A tryptophan set in a helix is the most distinctive residue of this site, where it lies among aliphatic side chains, phenylalanines and lysines. The target is an archaeal protein containing a DNA-directed RNA polymerase RBP11-like dimerisation domain, and the binder is an antibody Fv. Every structure and outcome described here is computed, and none comes from an assay.

Target sequence: MIKMEKVVFEKNKIKLMFKPFDQGMLNAINKKIWEDKSVKKSGFQVTHPEVGEAIFTLETEKTDAKKVWNNAVAELKKQFKEISN

Starting design: VH: EVQLVESGAEVKKPGASVKVSCKASGYSSTNQFIHWVRQAPGQRLEWMGWIVPNNGDTKYSQKFQDRVTITRDTSASTAYMELSSLRSEDTAIYYCARQDPDIFELLGLDFSLKNIYWGQGTLVTVSS VL: QSALTQPASVSGSPGQSITISCTGTSSDVDYYDLVSWFQQHPGKAPKLMLYDDSKRPSGVSSRFSGSKSGNTASLTISGLQAEDEADYYCSSGAGYGTIVFGGGTKLTVL

Co-folded model of the target and the binder:
Amino acid sequence: MIKMEKVVFEKNKIKLMFKPFDQGMLNAINKKIWEDKSVKKSGFQVTHPEVGEAIFTLETEKTDAKKVWNNAVAELKKQFKEISN
Amino acid sequence: EVQLVESGAEVKKPGASVKVSCKASGYSSTNQFIHWVRQAPGQRLEWMGWIVPNNGDTKYSQKFQDRVTITRDTSASTAYMELSSLRSEDTAIYYCARQDPDIFELLGLDFSLKNIYWGQGTLVTVSS
Amino acid sequence: QSALTQPASVSGSPGQSITISCTGTSSDVDYYDLVSWFQQHPGKAPKLMLYDDSKRPSGVSSRFSGSKSGNTASLTISGLQAEDEADYYCSSGAGYGTIVFGGGTKLTVL
Repeated sequence: MIKMEKVVFEKNKIKLMFKPFDQGMLNAINKKIWEDKSVKKSGFQVTHPEVGEAIFTLETEKTDAKKVWNNAVAELKKQFKEISN
Repeated sequence: EVQLVESGAEVKKPGASVKVSCKASGYSSTNQFIHWVRQAPGQRLEWMGWIVPNNGDTKYSQKFQDRVTITRDTSASTAYMELSSLRSEDTAIYYCARQDPDIFELLGLDFSLKNIYWGQGTLVTVSS
Repeated sequence: QSALTQPASVSGSPGQSITISCTGTSSDVDYYDLVSWFQQHPGKAPKLMLYDDSKRPSGVSSRFSGSKSGNTASLTISGLQAEDEADYYCSSGAGYGTIVFGGGTKLTVL
């Protein structure tokens, strides 16, 4: 089961720690995030490869970073359902 | 329909421990949460923690983390909550509740309570 | 942790509509997640009436509706009935399966 912890959680900036992380999933979420024009910075870094830890950073202009993240996850879920059906 | 059946009422003395069980009908190895929530007489609901029965992962509320232990027995489809060093203010009804989120619900920063199911509650009375 | 604030009680007459508010305090670190509403009759476990701010589970009457604006969520019950007399709790997630409950509102049907 994935574990996601809030390291930074501000209106226009979030950092989420994943341990373990899934690189394909984070890449897919990141691609969806960059479709939002309010994004200033988005990406993740593997911080402790031995234990599978990565930190995802998202910074936005005006639009809440939480909303951008949740929309990206919702869009990915929609695509996954279309493939599964 | 999912059903959760909790163990019977208990009377304990201060300083003792109590272990409440929660047995699920059709308990599976899916990624479900079993939450423990308590309610003292006339008080609000208090979330205590959760366990994922599939792998044993737990999370505890900060208020209870020093005194609560949540465990499971997957062969019996049962989760347990043990509260130690009981005090009279621990007199409450202890509920278990099941939630079965998908991976996208887990990734969301707005965690949904869709389809949560509750056990019937277990009264624990702490008195001298 | 930040609390969800509800009025201690509300009342209404049969057939009327009432609204119960649930107001969160926001902080720079935590935004309120999707709001759910639970009905609790005395001696019974809570029952989910609304989830994701406004969605009804199967089997819940359309008399129950919900909305959210800013950091305030509302539960509206139309066509009040005697059986609606109960305690009502709002709740919100705080990420990764954690749950925060409001203080509860006692609804009296006069």

Numbering runs sequentially along each chain, and residues without a heavy-chain or light-chain label belong to the target. The tryptophan is W69. The starting design, our first baseline, lays CDR-H3 against its helix, with heavy-chain F104, L107 and L109 on hydrophobic surface and heavy-chain D102 and D110 paired with K77 and K66.

## Mutant 1: heavy-chain N31Y and G108I

The predicted binding call for heavy-chain N31Y with G108I is essentially unchanged from the baseline. The tyrosine, in CDR-H1, only grazes M1, as the asparagine does. In CDR-H3, isoleucine rests on N70 and V73, whereas glycine merely brushes M4 and N70. Heavy-chain E105 also gains a salt bridge to K77, but the additions bring no net benefit, and neither edit is kept.

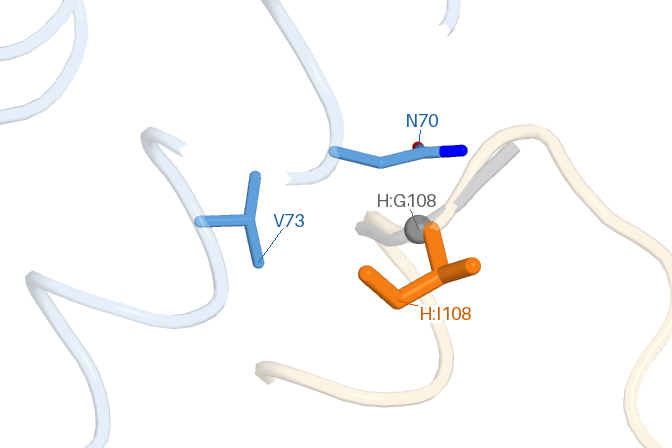
Heavy-chain G108I beside N70 and V73, with the old side chain in gray, the new in orange and target residues in blue. In every panel, a dashed line is a polar contact in that particular model; a bond that most other predictions lack is treated as absent in the text.

## Mutant 2: heavy-chain N31Y

Heavy-chain N31Y alone seems to diminish predicted affinity. The ring now lies against M1, which the asparagine hardly reaches. Aromatic rings usually suit methionine, so the contacts do not explain the loss. The edit is set aside.

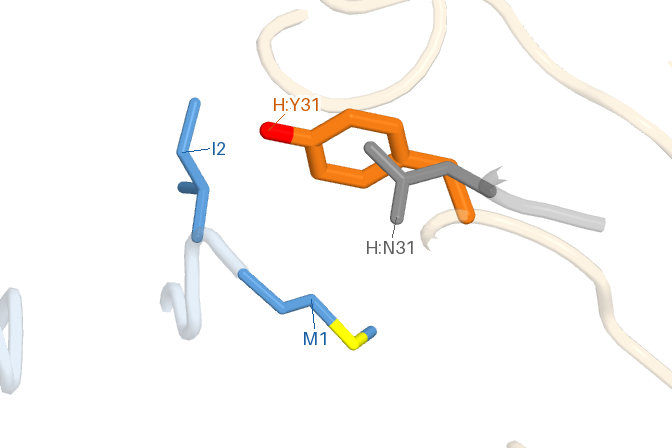
Heavy-chain N31Y with M1 and I2.

## Mutant 3: heavy-chain Q99L

Applied to this binder, heavy-chain Q99L is predicted to be beneficial. Neither side chain makes lasting contact with the target, and heavy-chain L109 even loses its packing on M4. Leucine may help shape CDR-H3 from its base, though the contacts cannot establish this. This mutant becomes the baseline.

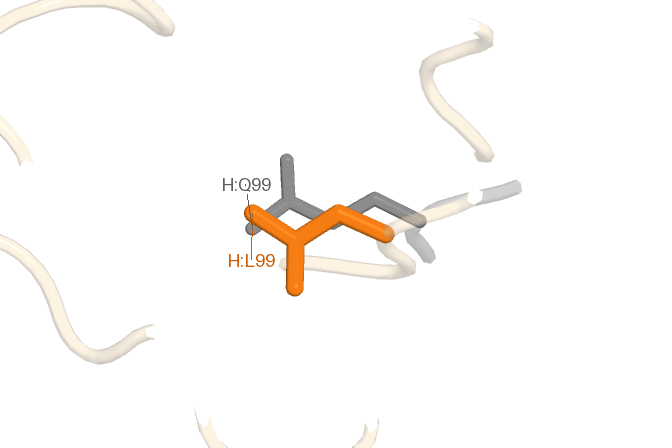
Heavy-chain Q99L, with no target residue near enough to draw.

## Mutant 4: heavy-chain Q32R and G108I

With heavy-chain Q32R and G108I, modelled recognition of the target is poorer than in the baseline. Position 32 in CDR-H1 stays clear of the target before and after, while isoleucine again turns a glancing contact with N70 and V73 into packing. Light-chain Y31 stops packing on D64 and K66, and light-chain A94 loses its backbone hydrogen bond to K6. Either edit could be responsible, and both are dropped.

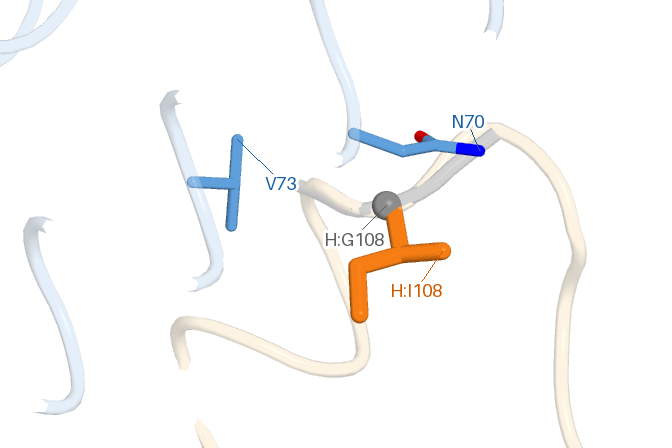
Heavy-chain G108I with N70 and V73.

## Mutant 5: heavy-chain D102N and L107R

With heavy-chain D102N and L107R, affinity will probably fall steeply. In the baseline, the aspartate pairs with K77, while the leucine sits on I2, M25 and V73 and makes a backbone hydrogen bond to W69. The mutant cannot be placed reliably, so its contacts are unknown. Removing a salt bridge and bringing charge into a hydrophobic patch are both plausible causes.

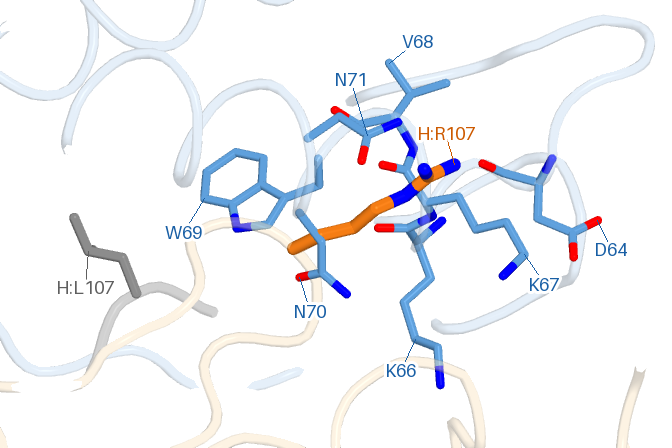
Heavy-chain L107R laid onto the baseline pose, with D64 and the stretch from K66 to N71.

## Mutant 6: heavy-chain L107Q

Heavy-chain L107Q, within the binding loop, strongly disfavors predicted binding. Again no trustworthy pose emerges, this time from a single edit. Glutamine is uncharged and close to leucine in size, which suggests that I2, M25 and V73 are poor company for a polar group that needs hydrogen-bonding partners.

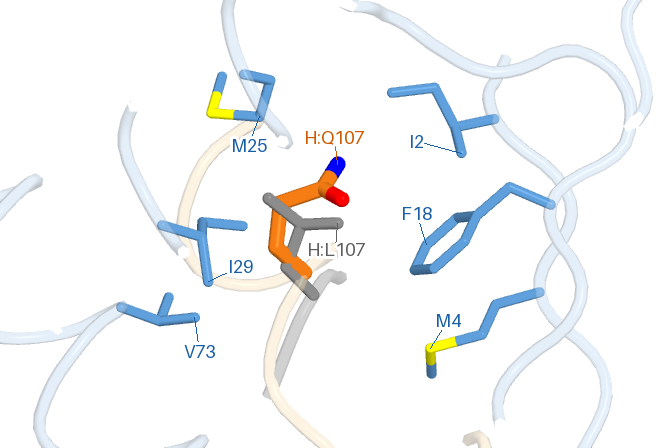
Heavy-chain L107Q among I2, M4, F18, M25, I29 and V73.

## Mutant 7: heavy-chain N31Y and G108F

For heavy-chain N31Y with G108F, the computed call is about level with the baseline. The tyrosine settles on M1, and phenylalanine covers N70, V73 and A74, reaching further than glycine. Meanwhile, light-chain contacts with D64, K6 and K3 are lost and backbone hydrogen bonds form elsewhere. Position 108 appears to have room for bulk, but the pair offers no advantage and is not kept.

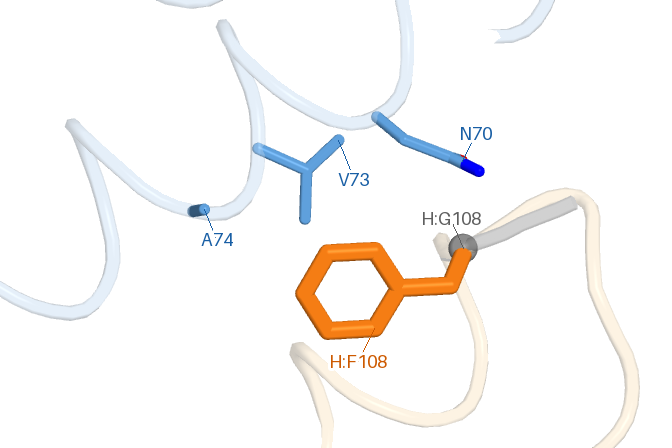
Heavy-chain G108F with N70, V73 and A74.

## Mutant 8: heavy-chain D110L

Heavy-chain D110L appears to reduce modelled affinity sharply. The aspartate forms a salt bridge with K66 and a hydrogen bond with N70, whereas leucine can only lean on N70. Light-chain Y31 also stops packing on D64 and K66. This part of the helix seems to need a polar, preferably acidic, partner, so the aspartate stays.

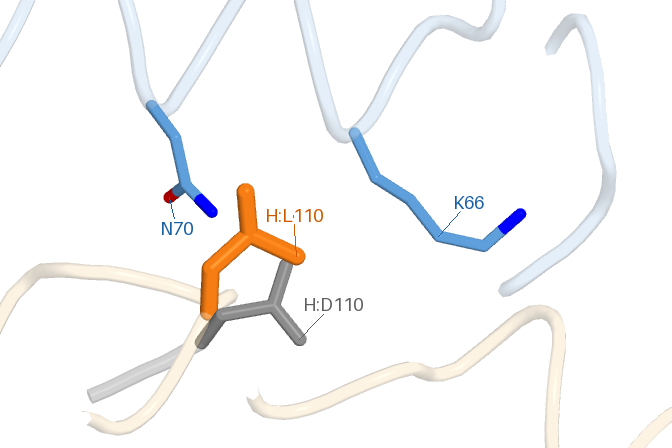
Heavy-chain D110L with K66 and N70.

## Mutant 9: heavy-chain D57Q and L107E

Heavy-chain D57Q with L107E is predicted to be highly detrimental. The first removes the CDR-H2 charge that pairs with K3, and the second puts a carboxylate where leucine meets I2, M25 and V73. The resulting pose is too uncertain to read. The edits cannot be separated, but the loss fits the other polar replacements at position 107.

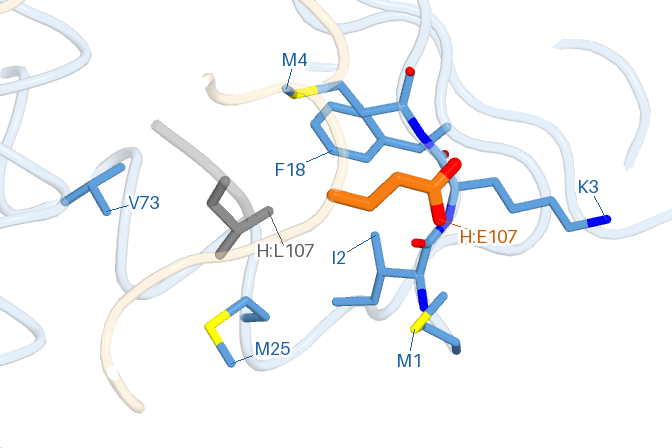
Heavy-chain L107E laid onto the baseline pose, with M1 to M4, F18, M25 and V73.

## Mutant 10: heavy-chain L109P and light-chain Y96F

In the mutant with heavy-chain L109P and light-chain Y96F, computed recognition is far poorer, and no dependable pose is found. The baseline leucine fits against F9, L16, K66 and W69, with a backbone hydrogen bond to N70. The tyrosine, in CDR-L3, lies on K3 and hydrogen-bonds to the backbone of I2. Proline constrains the loop and lacks an amide hydrogen, while phenylalanine lacks the hydroxyl, so either could contribute.

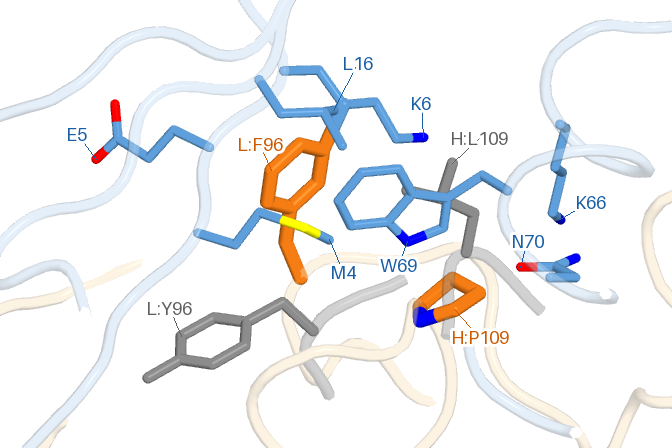
Heavy-chain L109P and light-chain Y96F with M4, E5, K6, L16, K66, W69 and N70.

## Mutant 11: light-chain Y31K

Given light-chain Y31K, affinity is expected to decrease. In CDR-L1, the tyrosine packs against D64, K66 and K67, hydrogen-bonds to D64 and makes a backbone hydrogen bond to K66. Lysine holds none of these contacts, perhaps because the target's own lysines repel it. Extra packing by heavy-chain L107 and L109 does not compensate, and the tyrosine stays.

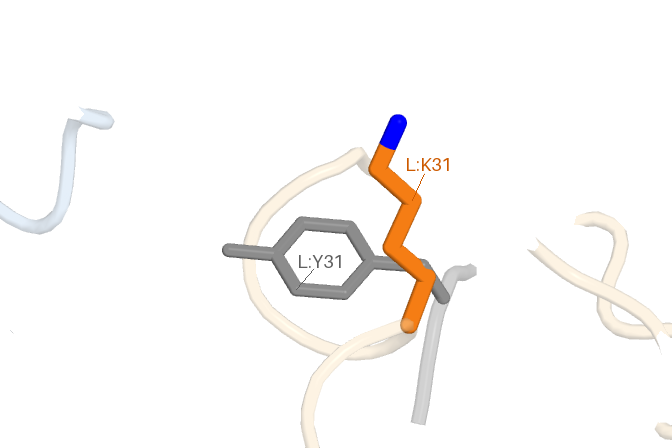
Light-chain Y31K with the old binder laid onto the new pose, and no target residue near enough to draw.

## Mutant 12: heavy-chain N31Y and P101L

Together, heavy-chain N31Y and P101L strongly favor predicted binding. The tyrosine again packs on M1, while position 101 has no stable contact as proline or leucine. Light-chain V29 gains E10, but heavy-chain I103 leaves I2 and heavy-chain L107 leaves V73. These shifts hardly explain so large a gain. Removing proline may let CDR-H3 settle differently, although P101L is never tested alone. Both edits join Q99L in the new baseline.

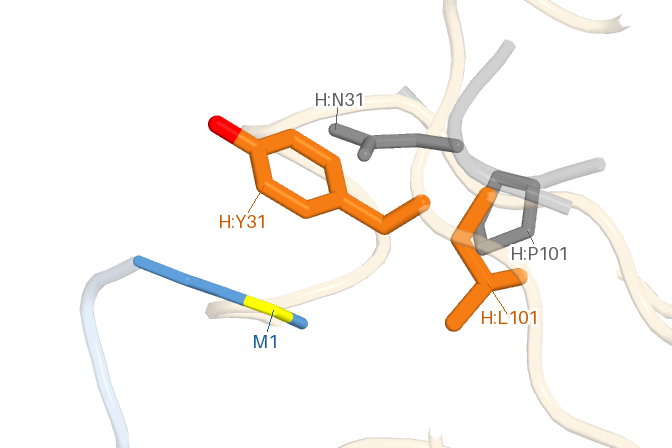
Heavy-chain N31Y and P101L, with M1.

## Mutant 13: heavy-chain D57R and F104Y

The predicted call for heavy-chain D57R with F104Y is roughly unchanged. Arginine gives up the salt bridge to K3 but packs against that residue and hydrogen-bonds to the backbone of M1 and I2, which may compensate. Tyrosine keeps the phenylalanine's contacts with V73, L76, K77 and F80. Light-chain D30 also comes near the like-charged D64. The baseline stands.

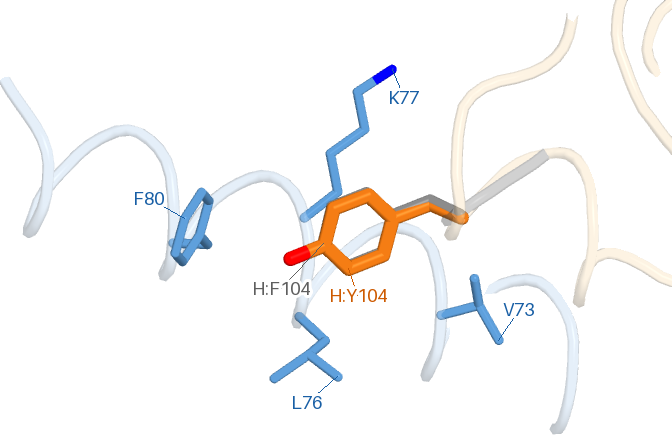
Heavy-chain F104Y with V73, L76, K77 and F80.

## Mutant 14: heavy-chain L106M and light-chain Y96E

Heavy-chain L106M with light-chain Y96E seems to weaken computed affinity. Leucine packs on M1, whereas methionine only skims M1, I2 and M4. Glutamate loses the tyrosine's packing on I2, K3 and M4 and its hydrogen bond to the I2 backbone, ending up loosely beside M4 and the acidic E5. Both edits loosen contact with the target's N-terminus, and neither is kept.

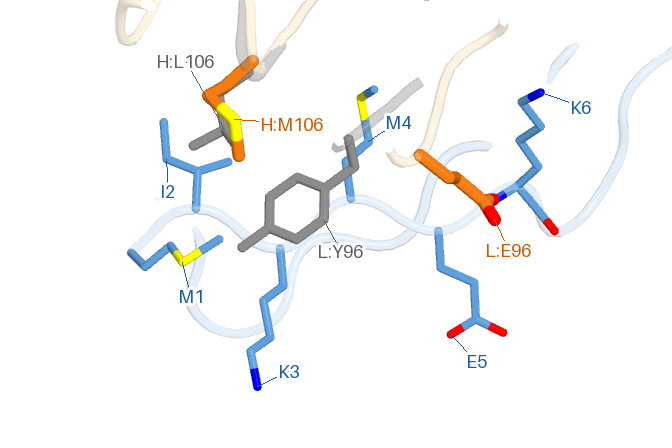
Light-chain Y96E and heavy-chain L106M with the stretch from M1 to K6.

## Mutant 15: heavy-chain F104L

Heavy-chain F104L is predicted to be detrimental. Leucine reaches the same V73, L76, K77 and F80, but presumably covers them less fully than an aromatic ring. Heavy-chain E105 gains a salt bridge to K77, while light-chain D28 and V29 stop packing on K11 and E10. The phenylalanine stays.

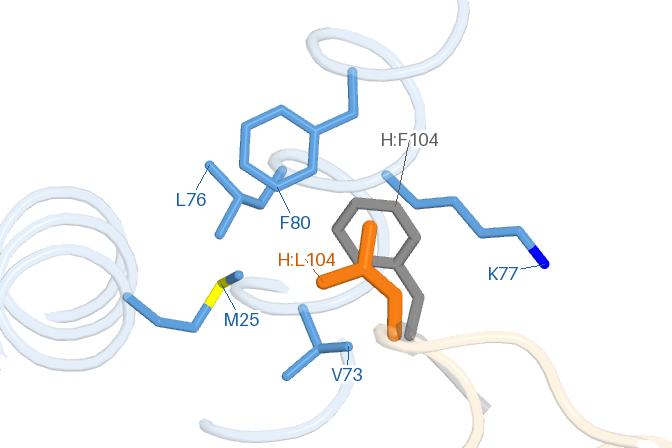
Heavy-chain F104L with M25, V73, L76, K77 and F80.

## What the target asks of a binder

The best design is mutant 12, which carries heavy-chain N31Y, Q99L and P101L. It has a confidently modelled interface and is predicted to bind far better than the starting design.

Final design: VH: EVQLVESGAEVKKPGASVKVSCKASGYSSTYQFIHWVRQAPGQRLEWMGWIVPNNGDTKYSQKFQDRVTITRDTSASTAYMELSSLRSEDTAIYYCARLDLDIFELLGLDFSLKNIYWGQGTLVTVSS VL: QSALTQPASVSGSPGQSITISCTGTSSDVDYYDLVSWFQQHPGKAPKLMLYDDSKRPSGVSSRFSGSKSGNTASLTISGLQAEDEADYYCSSGAGYGTIVFGGGTKLTVL

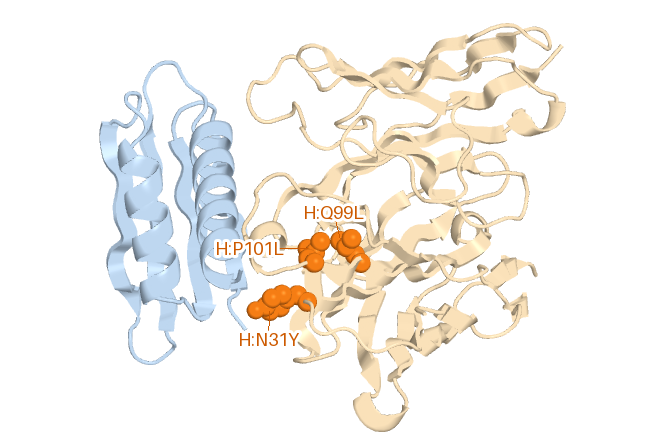
The final complex, with the target in pale blue, the binder in pale orange and side chains that differ from the start as orange spheres.

The predictions favor a hydrophobic CDR-H3 flanked by acidic residues. On the heavy chain, that means an aromatic ring at 104 against V73, L76, K77 and F80, leucine at 107 against I2 and M25, and aspartate at 110 for K66 and N70. Heavy-chain L109 on F9 and W69, and heavy-chain D102 opposite K77, also look worth keeping, though each is changed only alongside another edit. Light-chain tyrosines suit position 31 beside K66 and, less certainly, position 96 along the target's N-terminus.

The predicted gains come with leucines at heavy-chain 99 and 101, the latter together with N31Y, and neither leucine steadily touches the target. Loop shape may therefore matter as much as added contact, while bulk at heavy-chain 108 brings no net gain in the pairs tried. The models argue against polar or charged side chains at heavy-chain 107, leucine at heavy-chain 104 or 110, and lysine at light-chain 31, and they suggest caution with proline at heavy-chain 109 and glutamate at light-chain 96.